A binder for this site on the DUF4375 domain-containing protein from Desulfonatronum faces a mixed chemical problem. The surface is mostly helical, with aromatic and aliphatic side chains lying among amides, acids and bases. Covering the oily parts can pay, but a polar group buried along the way needs a partner to replace the water it loses.

The target sequence: MNDSGKQPALLNPYAENLYNFALDREDIKWLLQGLPQDGQVDLNTVEYELQLLKIVSTGWAISFYLQEDPLKDQIQEPYWQAMREFSENISQTTSLLIGKDIEYFKILKSRLETYVQAMAALEPDNDPTQAIGPAFAYCCGDRDNPFTTLAGAKLFANTLSSVREYLIKAVGEDEGSCNVTVQ

The starting design, a 69-residue minibinder: QPIGDYKNALEAIKIHKEIVKEVKDLPLDDEELLKKILDKLDERVDDPQLKEAVIDSIAMVSPIIREIQ

All structures and outcomes here are model predictions, and experiments might show otherwise. Every change was made in the binder, on the best design so far, which I call the template.

M60K replaced a methionine in the binder's third helix that lay against the target's Y48, Q51, F86 and I90. I'd call it a predicted loser for binding. The model could not place this design reliably, so its contacts are unknown, but lysine probably brought a charge into largely oily surroundings.

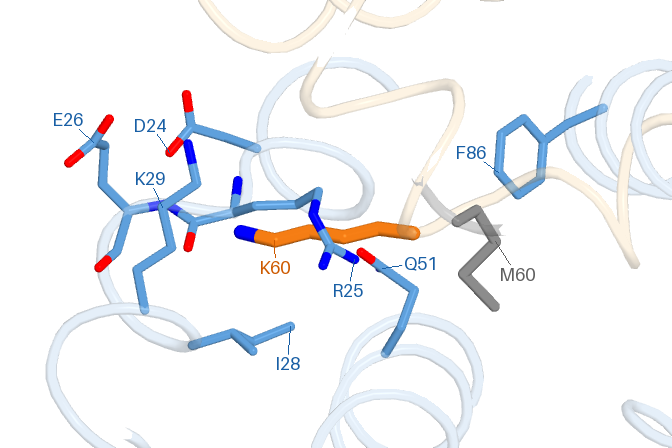
M60K laid onto the template's pose near target R25, Q51 and F86, with the old side chain gray, the new one orange and target residues blue. Dashes in these pictures mark polar contacts in a single prediction; a bond that most other predictions lack is treated as absent in the text.

In I3V+S57I+R66V, the binder's I3 had nestled among the target's N17, L18, F21, S162, V163 and Y166. S57 had grazed target F86 and I90, while R66 had a hydrogen bond to N44 and a salt bridge to E47. Following these changes, the modelled complex was less stable. Its geometry was uncertain, and either shortening I3 or removing arginine's polar bonds could have hurt.

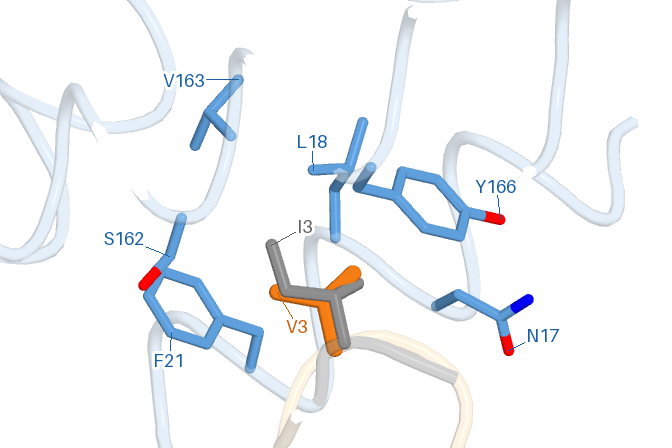
I3V with target L18, F21, V163 and Y166.

Y6F+M60L paired the methionine position with a tyrosine in the binder's opening loop, which touched target N20, F21 and D24 and made a backbone hydrogen bond to N20. The prediction: a worse binder. No dependable pose emerged to show which change mattered.

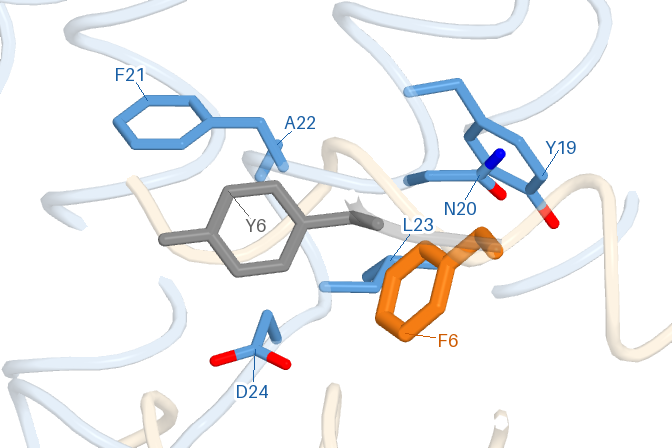
Y6F overlaid on the template's pose beside target N20, F21 and D24.

Y6F alone removed just the hydroxyl from that ring beside the target's N20, F21 and D24. With it, predicted affinity fell, again without a settled pose. The hydroxyl may suit this partly polar spot, and its loss could account for the previous result without implicating M60L.

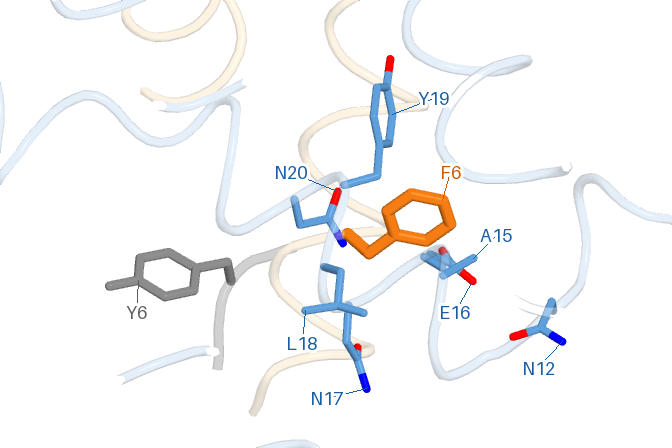
Y6F superimposed on the template's pose near target N17, Y19 and N20.

G4N+E67R changed a loop glycine that brushed the target's N17 and a glutamate close to the target's similarly charged D42. I'd call the pair a loser for predicted binding. Reversing the charge looked helpful on paper, and the unreliable pose offered no explanation. The loop may have needed glycine's flexibility.

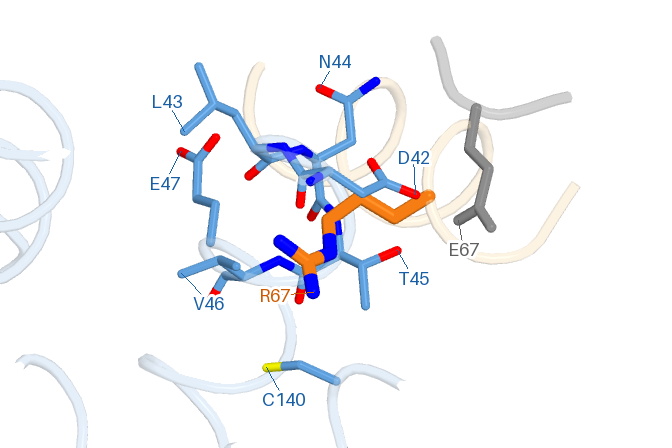
E67R placed on the template's pose near target D42, N44 and E47.

V20L lengthened a valine in the binder's first helix that only just reached the target's T93 and L96. Following V20L, the computed complex was far more stable, and this design became the template. Leucine rested against target T93, L96 and L97, suggesting that one extra carbon filled a gap over a hydrophobic patch. The third helix also adjusted, with binder I64 gaining target I90 and binder I68 gaining I98.

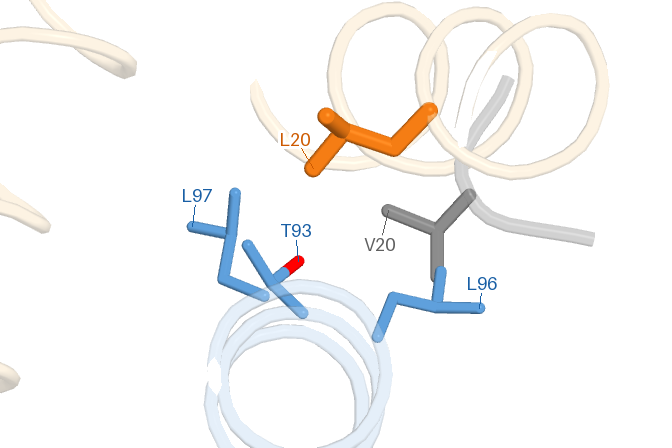
V20L with target T93, L96 and L97.

Next came K7D+K24L+I64V. The binder's K7 had a backbone hydrogen bond to target N20, K24 leaned on L96, and I64 sat among Y48, I90, I102 and Y104. The model's verdict: a much worse binder, with no trustworthy placement. An aspartate near the target's acidic D24 and a smaller side chain in the aromatic cluster are both plausible causes.

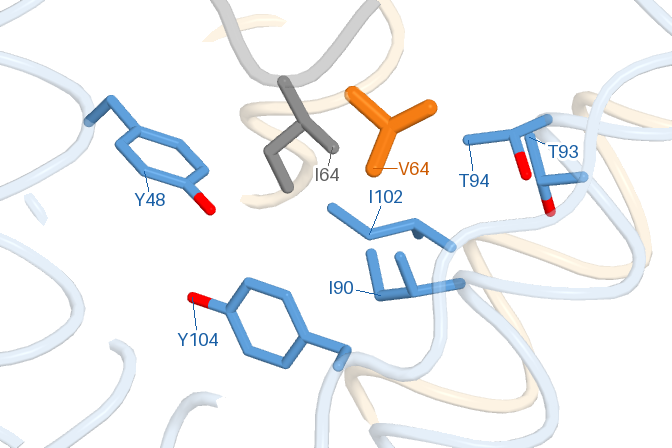
I64V laid onto the template's pose among target Y48, I90, I102 and Y104.

In K21R+R66Q+I68V, the binder's K21 had touched target L96, R66 had touched N44, and I68 had covered T94, I98 and I102. With these changes, predicted affinity fell sharply. The pose was unresolved, so thinner coverage of the target's isoleucines is only one candidate reason.

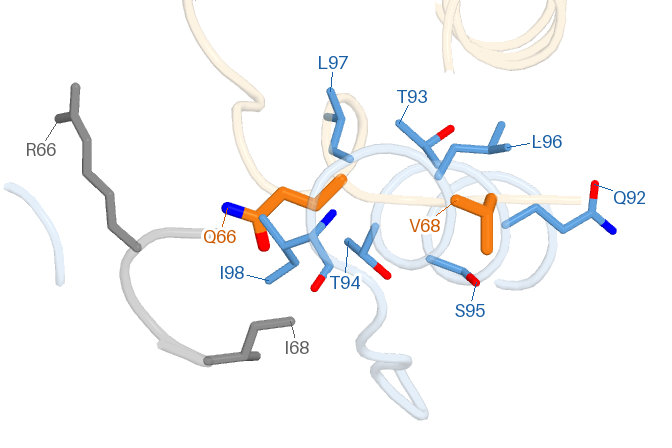
I68V and R66Q overlaid on the template's pose, with target T94, L97 and I98.

I3L moved a single branch in the side chain that occupied the target's pocket around L18, F21, V163 and Y166. I'd call it a heavy loser in the predictions. The model no longer settled on a binding arrangement. Because the two residues are isomers, this pocket appears to select for shape as well as oiliness.

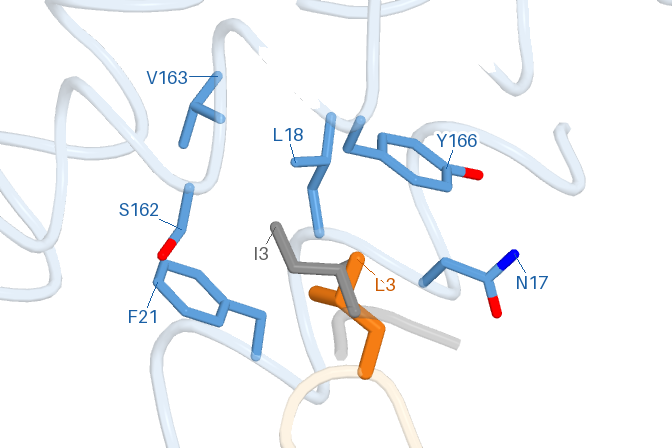
I3L with target L18, F21, V163 and Y166.

N8D+L10R+M60L involved an asparagine that skimmed the target's N20, a leucine against Y19 and E85, and the methionine, by now touching L23, R25, Q51 and F86. Following these changes, the predicted complex was more stable, and all three entered the template. Binder R10 formed salt bridges with target E16 and E85, L60 kept L23 and F86, and K7 gained a salt bridge to D24. Placing a positive charge between two acids is the most appealing explanation, though no design isolated it. The binder's D8 sat near target E16, a repulsion that may simply have been outweighed.

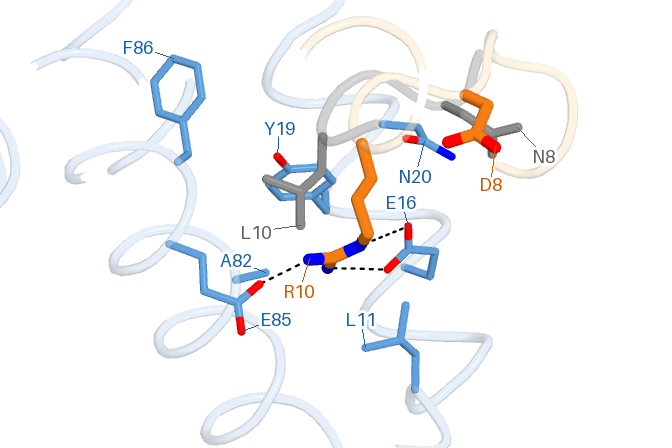
L10R and N8D with target E16, Y19, N20 and E85.

Y6V+I68S shrank the binder's tyrosine beside target N20, F21 and D24 and its isoleucine over T94, I98 and I102. The computed result: a worse binder. Valine retained the tyrosine's neighbours, but serine reached only I102. Both changes probably reduced the buried surface, and new salt bridges from binder D56 to target R25 and K29 did not compensate.

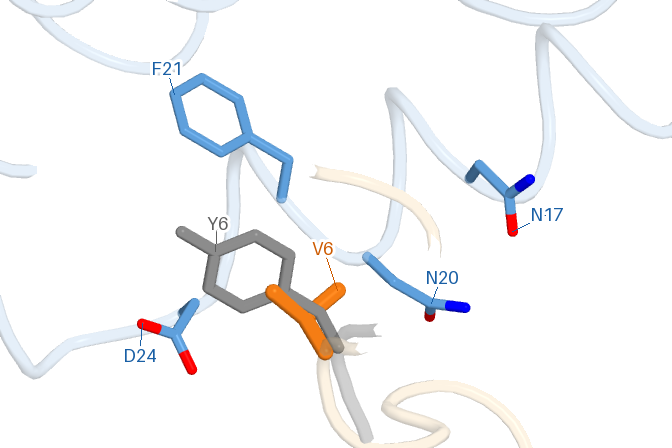
Y6V with target N20, F21 and D24.

I3W+D8Y put aromatic rings in place of the binder's pocket isoleucine and its aspartate near target E16. With this pair, modelled affinity dropped steeply. Tryptophan lost the target's V163, tyrosine merely brushed N20, and the bridge from binder K7 to target D24 disappeared. The bulky indole may have sat poorly and displaced the loop, outweighing any relief from removing the acid.

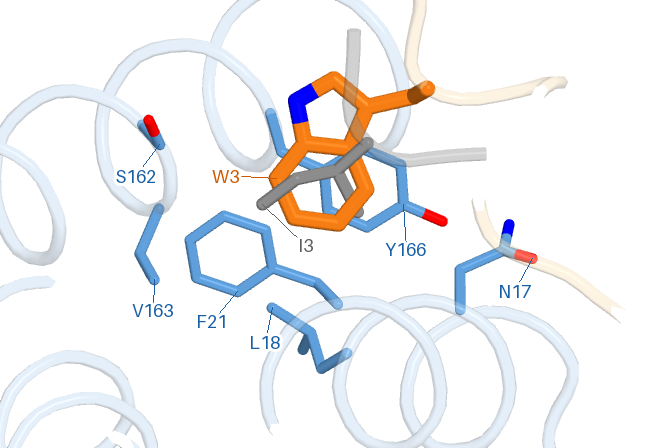
I3W with target L18, F21, V163 and Y166.

I3L+G4R+A59G changed that same isoleucine, the glycine at the edge of target N17, and an alanine against target R25. I'd call the set a predicted loser for binding. Binder R4 found a salt bridge with target D174, but L3 held only F21 and Y166, and G59 had little contact with R25. The underfilled pocket fits the earlier result for I3L alone.

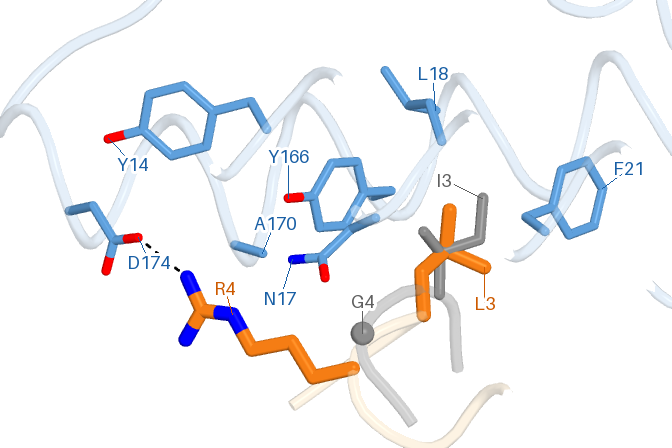
I3L and G4R with target F21, Y166 and D174.

I64V by itself trimmed a carbon from a binder residue lying against target Y48, I90 and Y104. Following I64V, the complex was predicted to be less stable. Valine kept those neighbours and added I102, so its own contacts do not explain the loss. Elsewhere, binder L20 lost target L97 and binder I65 lost T94, hinting that the smaller residue altered how the helices sat.

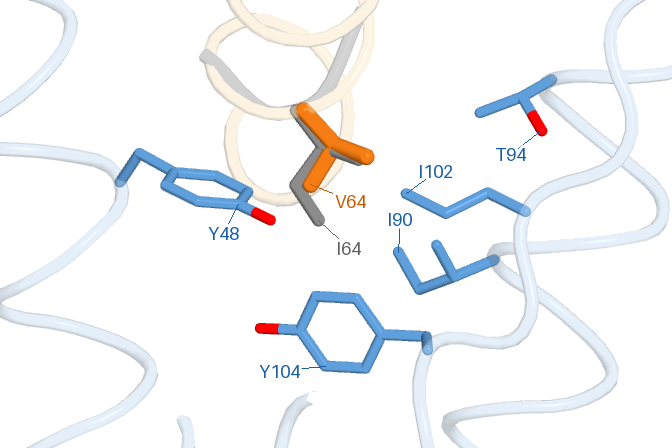
I64V with target Y48, I90, I102 and Y104.

K17L+P63V replaced a binder lysine hydrogen-bonded to target N89 and Q92, and a third-helix proline that touched E47 and Y48 and made a backbone hydrogen bond to N44. The prediction: a better binder, which became the template. L17 gave up the hydrogen bonds and lay against target Q92 and T93, while V63 kept the proline's contacts. Leucine may have extended the nonpolar face next to binder L20, and valine may have allowed a more regular helix, but their contributions cannot be separated.

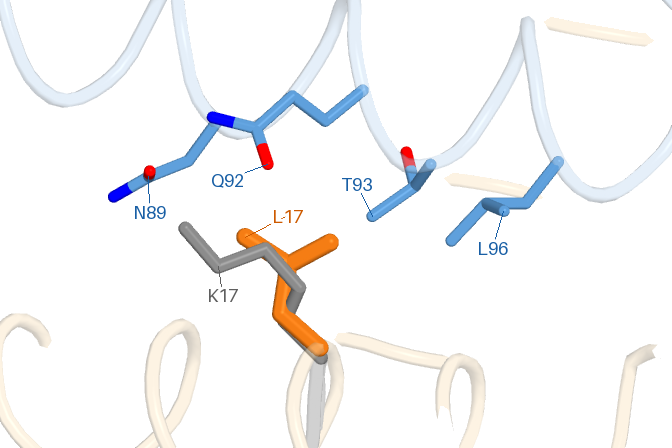
K17L with target N89, Q92 and T93.

R10Q+V63P altered the binder's arginine, which bridged target E16 and E85 and touched Y19, and its valine beside N44, E47 and Y48. With these changes, computed affinity fell a long way. Glutamine made neither salt bridge and scarcely reached Y19, while proline kept only Y48. Binder I3 also slipped away from target S162 and V163. This supports a role for the positive charge, although proline's return may share the blame.

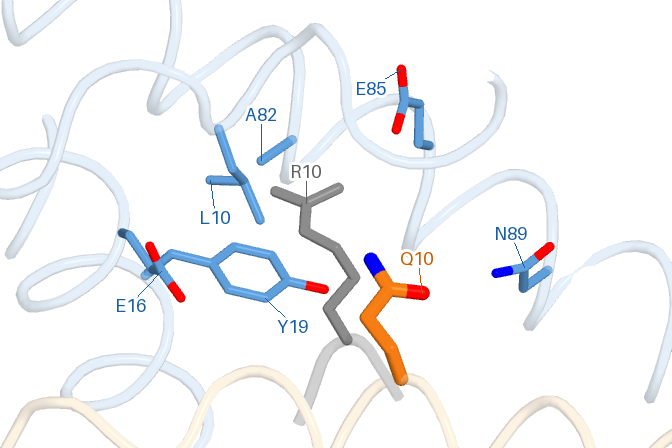
R10Q with target E16, Y19 and E85.

In Y6F+L20Y+D56M, the binder's Y6 had touched target N20, F21 and D24, and L20 had covered T93 and L97. D56 had salt bridges to R25 and K29, despite lying near the acidic E26. I'd call this a large predicted loser. F6 lost target F21, Y20 traded T93 for L96, and M56 touched D24 and R25 with no charge to pair. Any of these could have contributed.

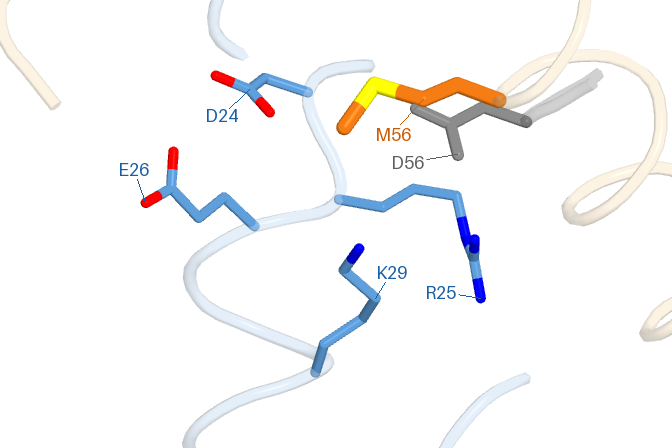
D56M with target D24, R25, E26 and K29.

The best design overall was the template carrying N8D+L10R+K17L+V20L+M60L+P63V. It had a confidently modelled interface and was predicted to bind far better than the starting design.

Its sequence: QPIGDYKDAREAIKIHLEILKEVKDLPLDDEELLKKILDKLDERVDDPQLKEAVIDSIALVSVIIREIQ

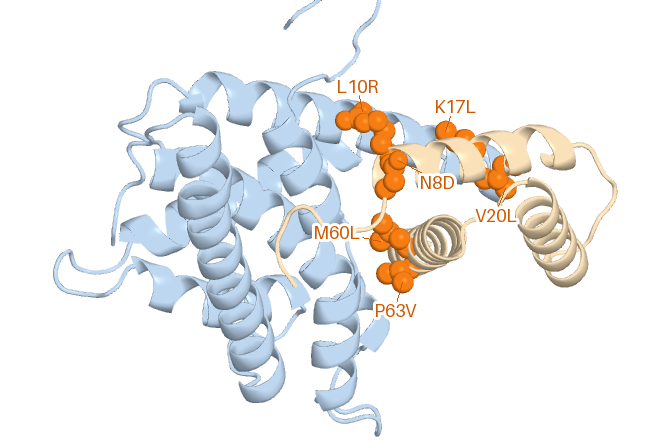
The whole final complex, with the target pale blue, the binder pale orange and side chains that differ from the start as orange spheres.

For this target, the predictions favor closely fitted hydrophobic side chains with complementary charges around them. The clearest preferences are at binder positions 3, 6, 20 and 64, each tested by a single change. Position 3 wants isoleucine in the pocket lined by target L18, F21, V163 and Y166, and position 6 wants tyrosine beside N20, F21 and D24. Position 20 favors leucine over target T93 and L97, and position 64 favors isoleucine against Y48, I90 and Y104.

With less certainty, the predictions favor binder R10 between target E16 and E85, K7 near D24, and D56 beside R25 and K29. They also lean toward nonpolar residues elsewhere on the binder, with leucine at 17 and 60, valine at 63 and isoleucine at 68. The things to avoid are lysine at 60, reshaping I3, removing the hydroxyl of Y6, shortening the isoleucines at 64 and probably 68, and giving up charges that already have partners on the target.